The target is an ORC1/DEAH AAA+ ATPase domain-containing protein from Chloroflexota.

Target sequence: MTHSPFRKHIFIENAFEKRFQAMLHAAWHNRSWHVIVADPGAGKTMGIRDMQKKAGSRTVLAVVAPKNNDDEQALGDQIFTALGLPLRGHWRTRKPKLMGYLHQYGTECLIVDDAHDLSLEHLMFIKEVTDQGRLQYDHPLGLCLVAAGRGNTIPLKLTLDQPDPTWLQ

Starting minibinder sequence: MSEEERRRRFDEIVRRLEKISDEALEEVEREYGEEEDPEVAAEVLKRYIAERVSKDPELRNPNLVFLVVIYRALKFFKKLREEEAEQ

The predicted pose of the binder on its target:
Amino acid sequence: MTHSPFRKHIFIENAFEKRFQAMLHAAWHNRSWHVIVADPGAGKTMGIRDMQKKAGSRTVLAVVAPKNNDDEQALGDQIFTALGLPLRGHWRTRKPKLMGYLHQYGTECLIVDDAHDLSLEHLMFIKEVTDQGRLQYDHPLGLCLVAAGRGNTIPLKLTLDQPDPTWLQ
Amino acid sequence: MSEEERRRRFDEIVRRLEKISDEALEEVEREYGEEEDPEVAAEVLKRYIAERVSKDPELRNPNLVFLVVIYRALKFFKKLREEEAEQ
Repeated sequence: MTHSPFRKHIFIENAFEKRFQAMLHAAWHNRSWHVIVADPGAGKTMGIRDMQKKAGSRTVLAVVAPKNNDDEQALGDQIFTALGLPLRGHWRTRKPKLMGYLHQYGTECLIVDDAHDLSLEHLMFIKEVTDQGRLQYDHPLGLCLVAAGRGNTIPLKLTLDQPDPTWLQ
Repeated sequence: MSEEERRRRFDEIVRRLEKISDEALEEVEREYGEEEDPEVAAEVLKRYIAERVSKDPELRNPNLVFLVVIYRALKFFKKLREEEAEQ
């Protein structure tokens, strides 16, 4: 580790990259939910790809929040596509099968990029799927909601895995 | 309670929580608009919503309140991003 003033900028960038990757890894490893605020840019995308290369692209599944489409189906279709599954049939029929597919493919973590574009309906849908996974399949999912932020953004960590979240107290 | 009535009541609770979260977001912007630390903004948002929710037993659905807080935090960060793009 260097201490020179000329490398201070490099150290800050490395610390951000390590912290971003640590938050992704924590969500994946602990099957916990994180909201991560990160600058728009190639470093975010590369970090996600690096994690997928280590784990497998279906094990750590990455999608982009549907822009200007608040329906749960829009997000659901992104997940189906990321798994390599066809979008055939009515959403009402496909929706209850989604967690079964995530279980079958061994998905351990879902990363939603551009999460600032998520609707409340999208978030409720994600919660419904993860609850089904926990209760019906004994299959918890980690979740990373990655939002674009300002400057050298500090990841926001929210503890999301409790039925009665302590952050309300 | 019928399925249709249960859905109507759920939608009403969501609308009330969205109103509370809009007021919370306005408070964050008014009191902490120059604060650039997202953890401070998120903490203020959580406390504001928790205070209002604690007064109404119908709003004490921790999973739903949790999702609304996440949703509003994401929209707060979207607004900050839009302000950066205007510069």

None of these binders has been made or tested; all structures and binding effects are predictions.

## Candidate 1

What does the binder change p.Glu39Leu/p.Asn63Ile/p.Leu67Ile do to target engagement?

Prediction: Probably weaker engagement. Glu39 in the binder's helix 2 forms a salt bridge with target Arg19, which leucine cannot keep. In helix 3, Asn63 meets target Lys127, while Leu67 lies against Leu123, Met124 and Lys127. The candidate has no reliable placement, so the starting design remains the current lead.

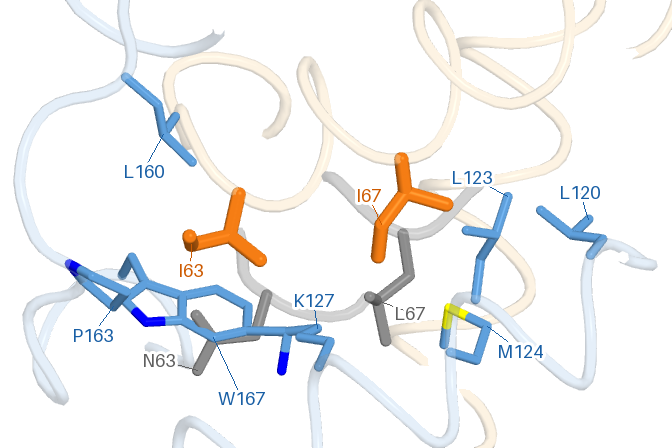
Binder p.Asn63Ile/p.Leu67Ile near target Leu123, Met124 and Lys127, with old side chains gray, new ones orange and target residues blue. Throughout, dashed lines are the polar contacts of just the one model drawn; some don't hold up in repeat predictions, and the text doesn't count them.

## Candidate 2

In short, what is the expected effect of p.Leu74Gln/p.Phe77Ile/p.Glu84Trp on binding?

Prediction: Expected to diminish binding. Along binder helix 3, Leu74 touches target Ala115, Phe77 covers Val37 and Leu156, and Glu84 pairs with Arg150. Making a nonpolar contact polar and removing a salt bridge could both hurt, but the candidate's position is too uncertain to tell.

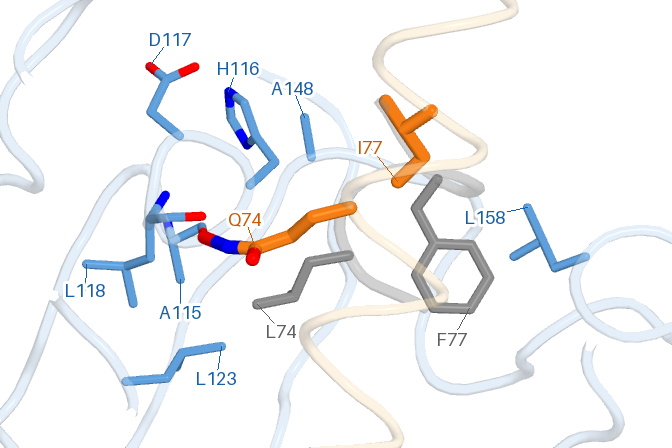
Binder p.Leu74Gln/p.Phe77Ile near target Ala115, His116 and Ala148.

## Candidate 3

How does p.Glu29Met/p.Tyr71Ala/p.Arg81Met alter recognition of the target?

Prediction: Recognition improves greatly, and this becomes the current lead. Glu29 in binder helix 1 has no lasting contact, whereas methionine reaches target Ile154. Tyr71 rests on target Ser119, Leu120 and Leu123; alanine only grazes the leucines. Met81 gives up arginine's hydrogen bond to target His116 and lies against Pro40, Ala148 and Gly149.

The binder shifts, bringing its Pro62 onto target Pro165 while losing its Glu39 salt bridge and Val69's contact with target Trp167. Less bulk at 71 and more nonpolar surface elsewhere may allow better seating, though no mutation can be credited alone.

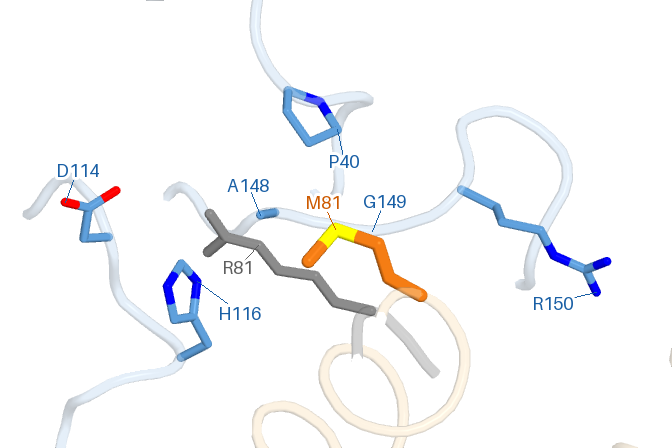
Binder p.Arg81Met near target Pro40, His116, Ala148 and Gly149.

## Candidate 4

Is p.Val65Met/p.Leu74Pro affinity-enhancing, affinity-reducing or affinity-neutral?

Prediction: Strongly affinity-reducing. In the current lead, Val65 meets target Leu168 and Leu74 meets Ala115. No dependable complex emerges with the mutations. Proline lacks a backbone amide hydrogen and may disrupt helix 3, the binder's main contact surface.

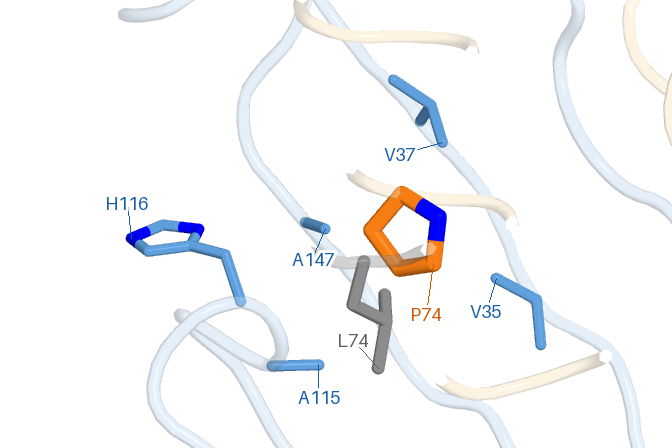
Binder p.Leu74Pro, overlaid on the current lead's pose, near target Ala115 and His116.

## Candidate 5

Should p.Ala42Lys/p.Lys46Pro/p.Phe77Tyr be avoided?

Prediction: Yes, modelled binding drops sharply. Binder Ala42 skims target Leu156, Lys46 leans on Trp167, and Phe77 now touches Ile154. The candidate's placement is unresolved. A proline within helix 2 is a plausible culprit, as are polar groups introduced beside nonpolar target residues.

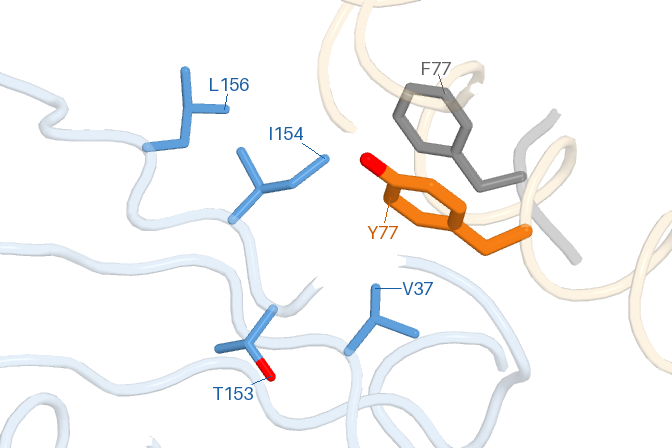
Binder p.Phe77Tyr near target Val37, Ile154 and Leu156.

## Candidate 6

What is the consequence of p.Phe66His/p.Glu84Leu for target engagement?

Prediction: Probably much weaker engagement, with no clear binding position. Binder Phe66 sits among target Trp33, Leu158 and Leu160, a greasy patch likely to suit the more polar histidine poorly. Leucine at 84 also forfeits the salt bridge to target Arg150.

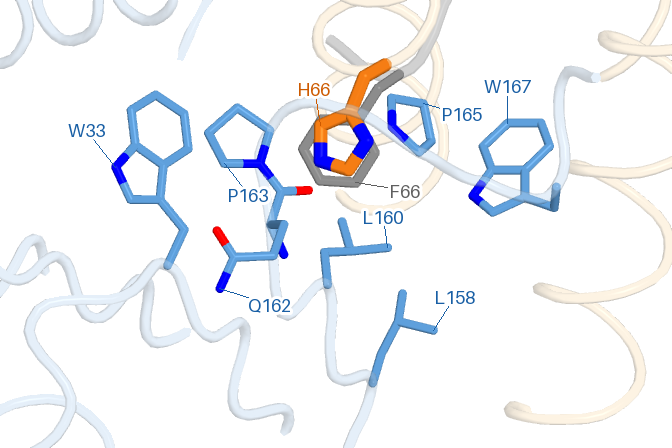
Binder p.Phe66His near target Trp33, Leu158 and Leu160.

## Candidate 7

Briefly, how is p.Leu67Phe/p.Leu74Tyr expected to affect binding?

Prediction: Expected to diminish binding greatly. Binder Leu67 nestles among target Trp33, Leu123, Met124 and Lys127, and Leu74 adjoins Ala115. Rigid aromatic rings may fit these sites less well than leucine, although no trustworthy complex is available to show a clash.

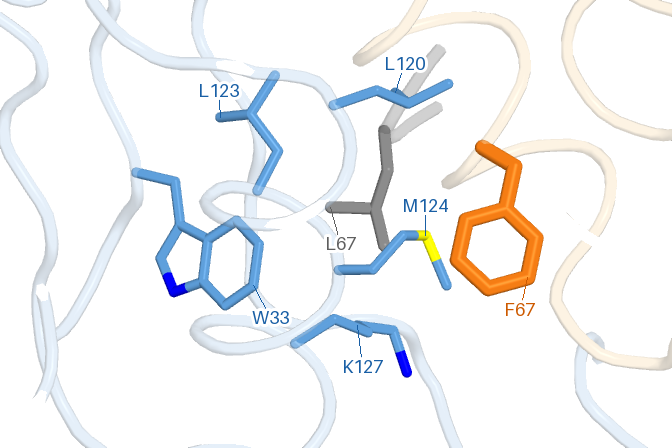
Binder p.Leu67Phe near target Trp33, Leu123, Met124 and Lys127.

## Candidate 8

How does p.Ala71Tyr/p.Met81Arg change the way the binder recognises the target?

Prediction: Recognition worsens greatly. Both starting residues return while Met29 stays. Tyr71 regains target Ser119, Leu120 and Leu123, but Arg81 keeps only Ala148 of methionine's partners. The binder moves, and its Pro62 leaves target Pro165. This suggests that Ala71, Met81 or both matter to the earlier gain, and that a larger contact at one position need not help the whole interface.

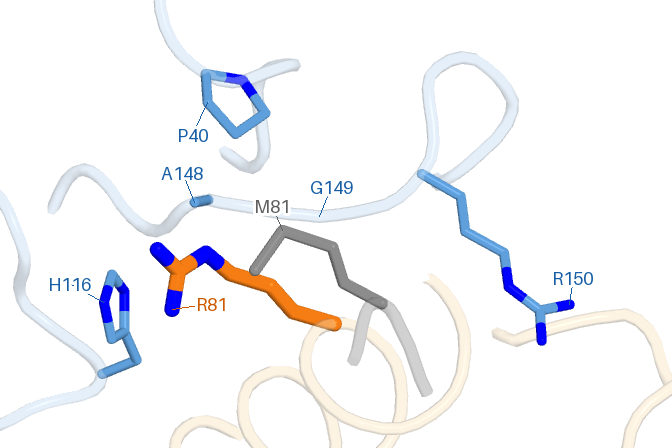
Binder p.Met81Arg near target Pro40, Ala148 and Gly149.

## Candidate 9

How should the effect of p.Ile70Val/p.Lys75Ile/p.Leu80Ile on affinity be categorised?

Prediction: Strongly affinity-reducing. Binder Ile70 contacts target Leu123, Lys75 brushes His116 and Leu118, and Leu80 has no regular partner. The candidate cannot be placed reliably. Valine may leave a gap, and the added beta-branched residues may weaken helix 3, but the contacts do not settle the cause.

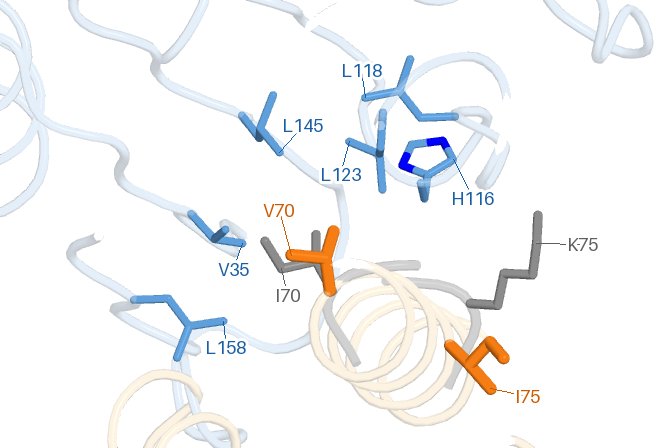
Binder p.Ile70Val/p.Lys75Ile, overlaid on the current lead's pose, near target His116, Leu118 and Leu123.

## Candidate 10

Is p.Phe10Tyr/p.Ala42Arg/p.Phe77Tyr a combination to avoid?

Prediction: Yes, computed binding falls steeply. Binder position 10 keeps target Met124, while position 42 trades a faint contact with Leu156 for faint ones with Leu158 and Leu160. As the binder shifts, its Tyr77 leaves target Ile154 for Val37, His116, Ala147 and Ala148, hydrogen-bonding to the backbone of Ala148 and Gly149. These contacts look attractive and do not explain the loss.

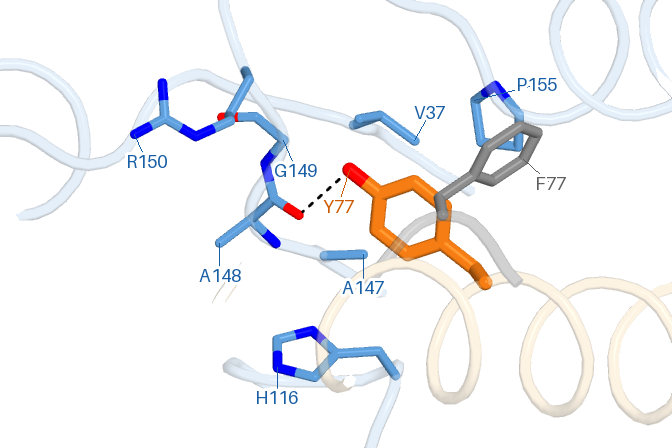
Binder p.Phe77Tyr near target Val37, His116, Ala148 and Gly149.

## Candidate 11

What follows for target engagement from p.Lys46Tyr/p.Phe77Trp?

Prediction: Probably far weaker engagement. Binder Lys46 lies along target Trp167 and Phe77 against Ile154. Both replacements add aromatic bulk that may be hard to accommodate, though the candidate's position remains uncertain.

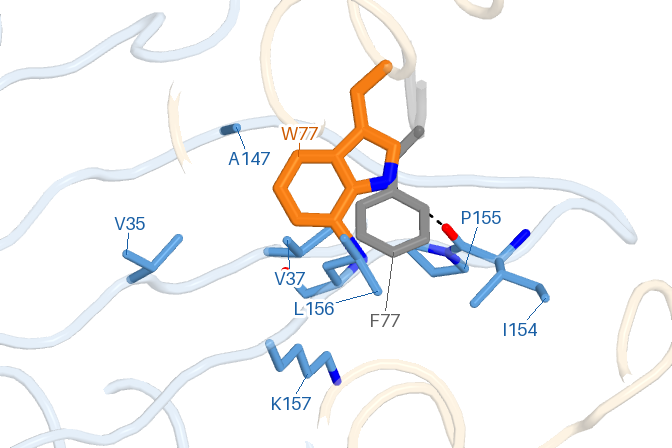
Binder p.Phe77Trp near target Val37, Ile154 and Leu156.

## Candidate 12

What should p.Phe10Val/p.Met29Gln/p.Lys78Phe do to binding?

Prediction: Expected to diminish binding severely, leaving no credible pose. Valine shortens the side chain facing target Met124, and glutamine puts a polar group by Ile154. Replacing binder Lys78 removes a like charge near target Lys67, but also the salt bridge to Asp117. The losses plausibly outweigh that relief.

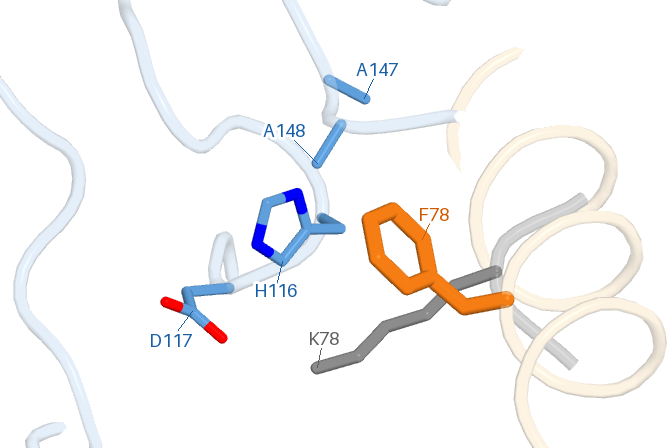
Binder p.Lys78Phe near target His116 and Asp117.

## Candidate 13

How does p.Ala50Gly/p.Phe77Leu affect recognition of the target?

Prediction: Recognition improves, making this the current lead. Gly50, like alanine, only skims target Trp167 and Leu168. Leu77 retains target Ile154 and adds Val37. Elsewhere, binder Ala41, Val69 and Ala71 settle against target Pro155, Trp167 and Leu120, respectively. The smaller, flexible leucine may permit a closer fit, but glycine could contribute too.

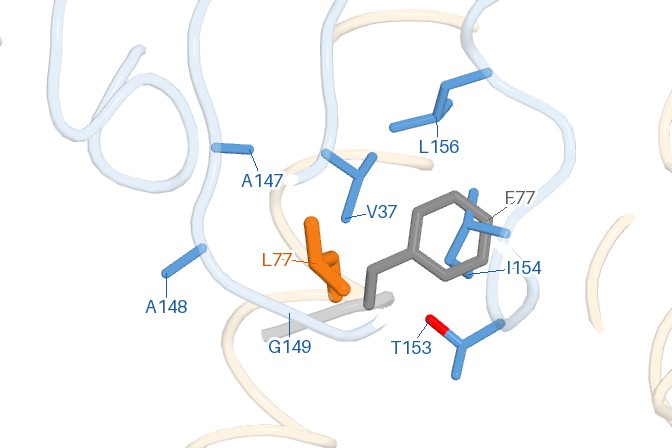
Binder p.Phe77Leu near target Val37 and Ile154.

## Candidate 14

Does p.Val65Ile/p.Phe66Pro/p.Leu77Phe count as affinity-enhancing, affinity-reducing or affinity-neutral?

Prediction: Affinity-reducing. Binder Ile65 preserves the contact with target Trp167. Pro66 keeps Leu160 and Trp167 but loses Pro163, and Phe77 keeps Val37 but loses Ile154. The binder repositions, gaining some contacts while its Ala41 and Ile49 leave target Pro155 and Trp167. Poorer coverage of these nonpolar residues may account for the decline.

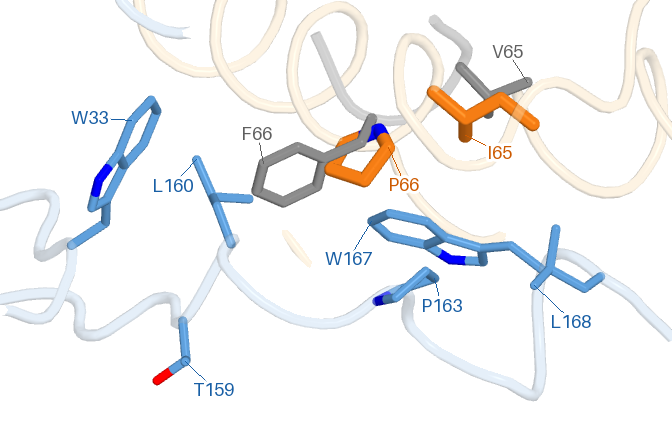
Binder p.Val65Ile/p.Phe66Pro near target Leu160, Pro163 and Trp167.

## Candidate 15

Should a designer steer clear of p.Met29Trp/p.Leu74Ala?

Prediction: Yes, modelled binding drops heavily. Binder Met29 now lightly touches target Thr153, Ile154 and Pro155, whereas tryptophan rests on Pro155. Ala74 retains target His116 but no longer reaches Ala115. An unfilled space there would fit the other setbacks involving Leu74, although each includes additional mutations.

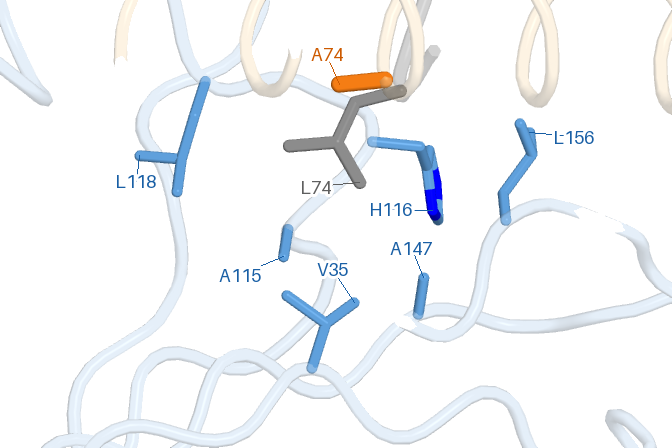
Binder p.Leu74Ala near target Ala115 and His116.

## Candidate 16

What does p.Leu45Met/p.Pro62Tyr mean for target engagement?

Prediction: Probably no appreciable change, so the current lead stays. Binder position 45 makes no sustained contact with either side chain, and Tyr62 meets target Pro165 and Leu168 just as proline does. Binder Ala41 and Ala73 lose target Pro155 and Leu156 without evident cost.

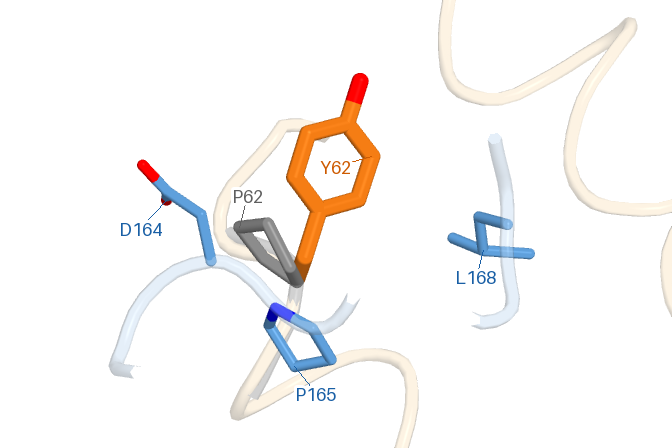
Binder p.Pro62Tyr near target Pro165 and Leu168.

## What the predictions favor

The best design is candidate 13, carrying p.Glu29Met/p.Ala50Gly/p.Tyr71Ala/p.Phe77Leu/p.Arg81Met. It is predicted to bind far better than the starting design, with a confidently modelled interface.

Final sequence: MSEEERRRRFDEIVRRLEKISDEALEEVMREYGEEEDPEVAAEVLKRYIGERVSKDPELRNPNLVFLVVIARALKFLKKLMEEEAEQ

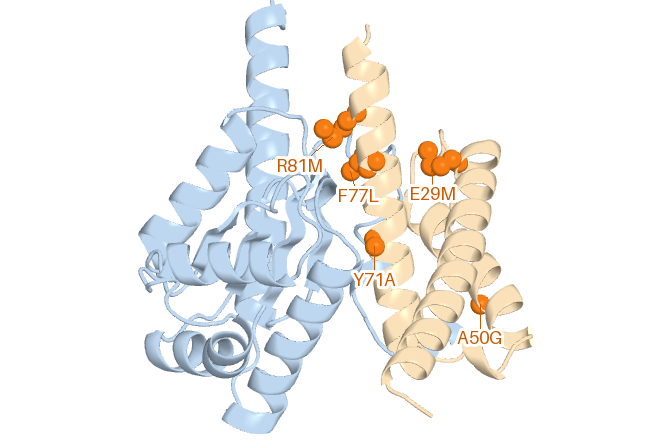
The final complex, with the target pale blue, the binder pale orange and side chains that differ from the start as orange spheres.

The predictions favor a largely nonpolar face on binder helix 3. Phe66 covers target Leu160, Pro163 and Trp167, while Leu67 and Ile70 share target Leu123 and Leu74 fits against Ala115 and His116. Binder Val65 and Val69 join Lys46 and Ile49 from helix 2 around target Trp167. From helix 1, Phe10 and Val14 meet target Met124 and Leu120.

The preferred combination has a small residue at binder position 71 beside target Leu120, leucine at 77 against Val37 and Ile154, and uncharged methionine at 81 by His116 and Ala148. It retains binder Lys78 and Glu84 for salt bridges to target Asp117 and Arg150. Positions 45 and 62 appear more tolerant.

The predictions argue against new prolines within the helices, aromatic rings at binder positions 67, 74 and 77, polar replacements at 66 and 74, and removing the remaining salt bridges. Because every candidate combines mutations, these preferences for individual positions remain inferences.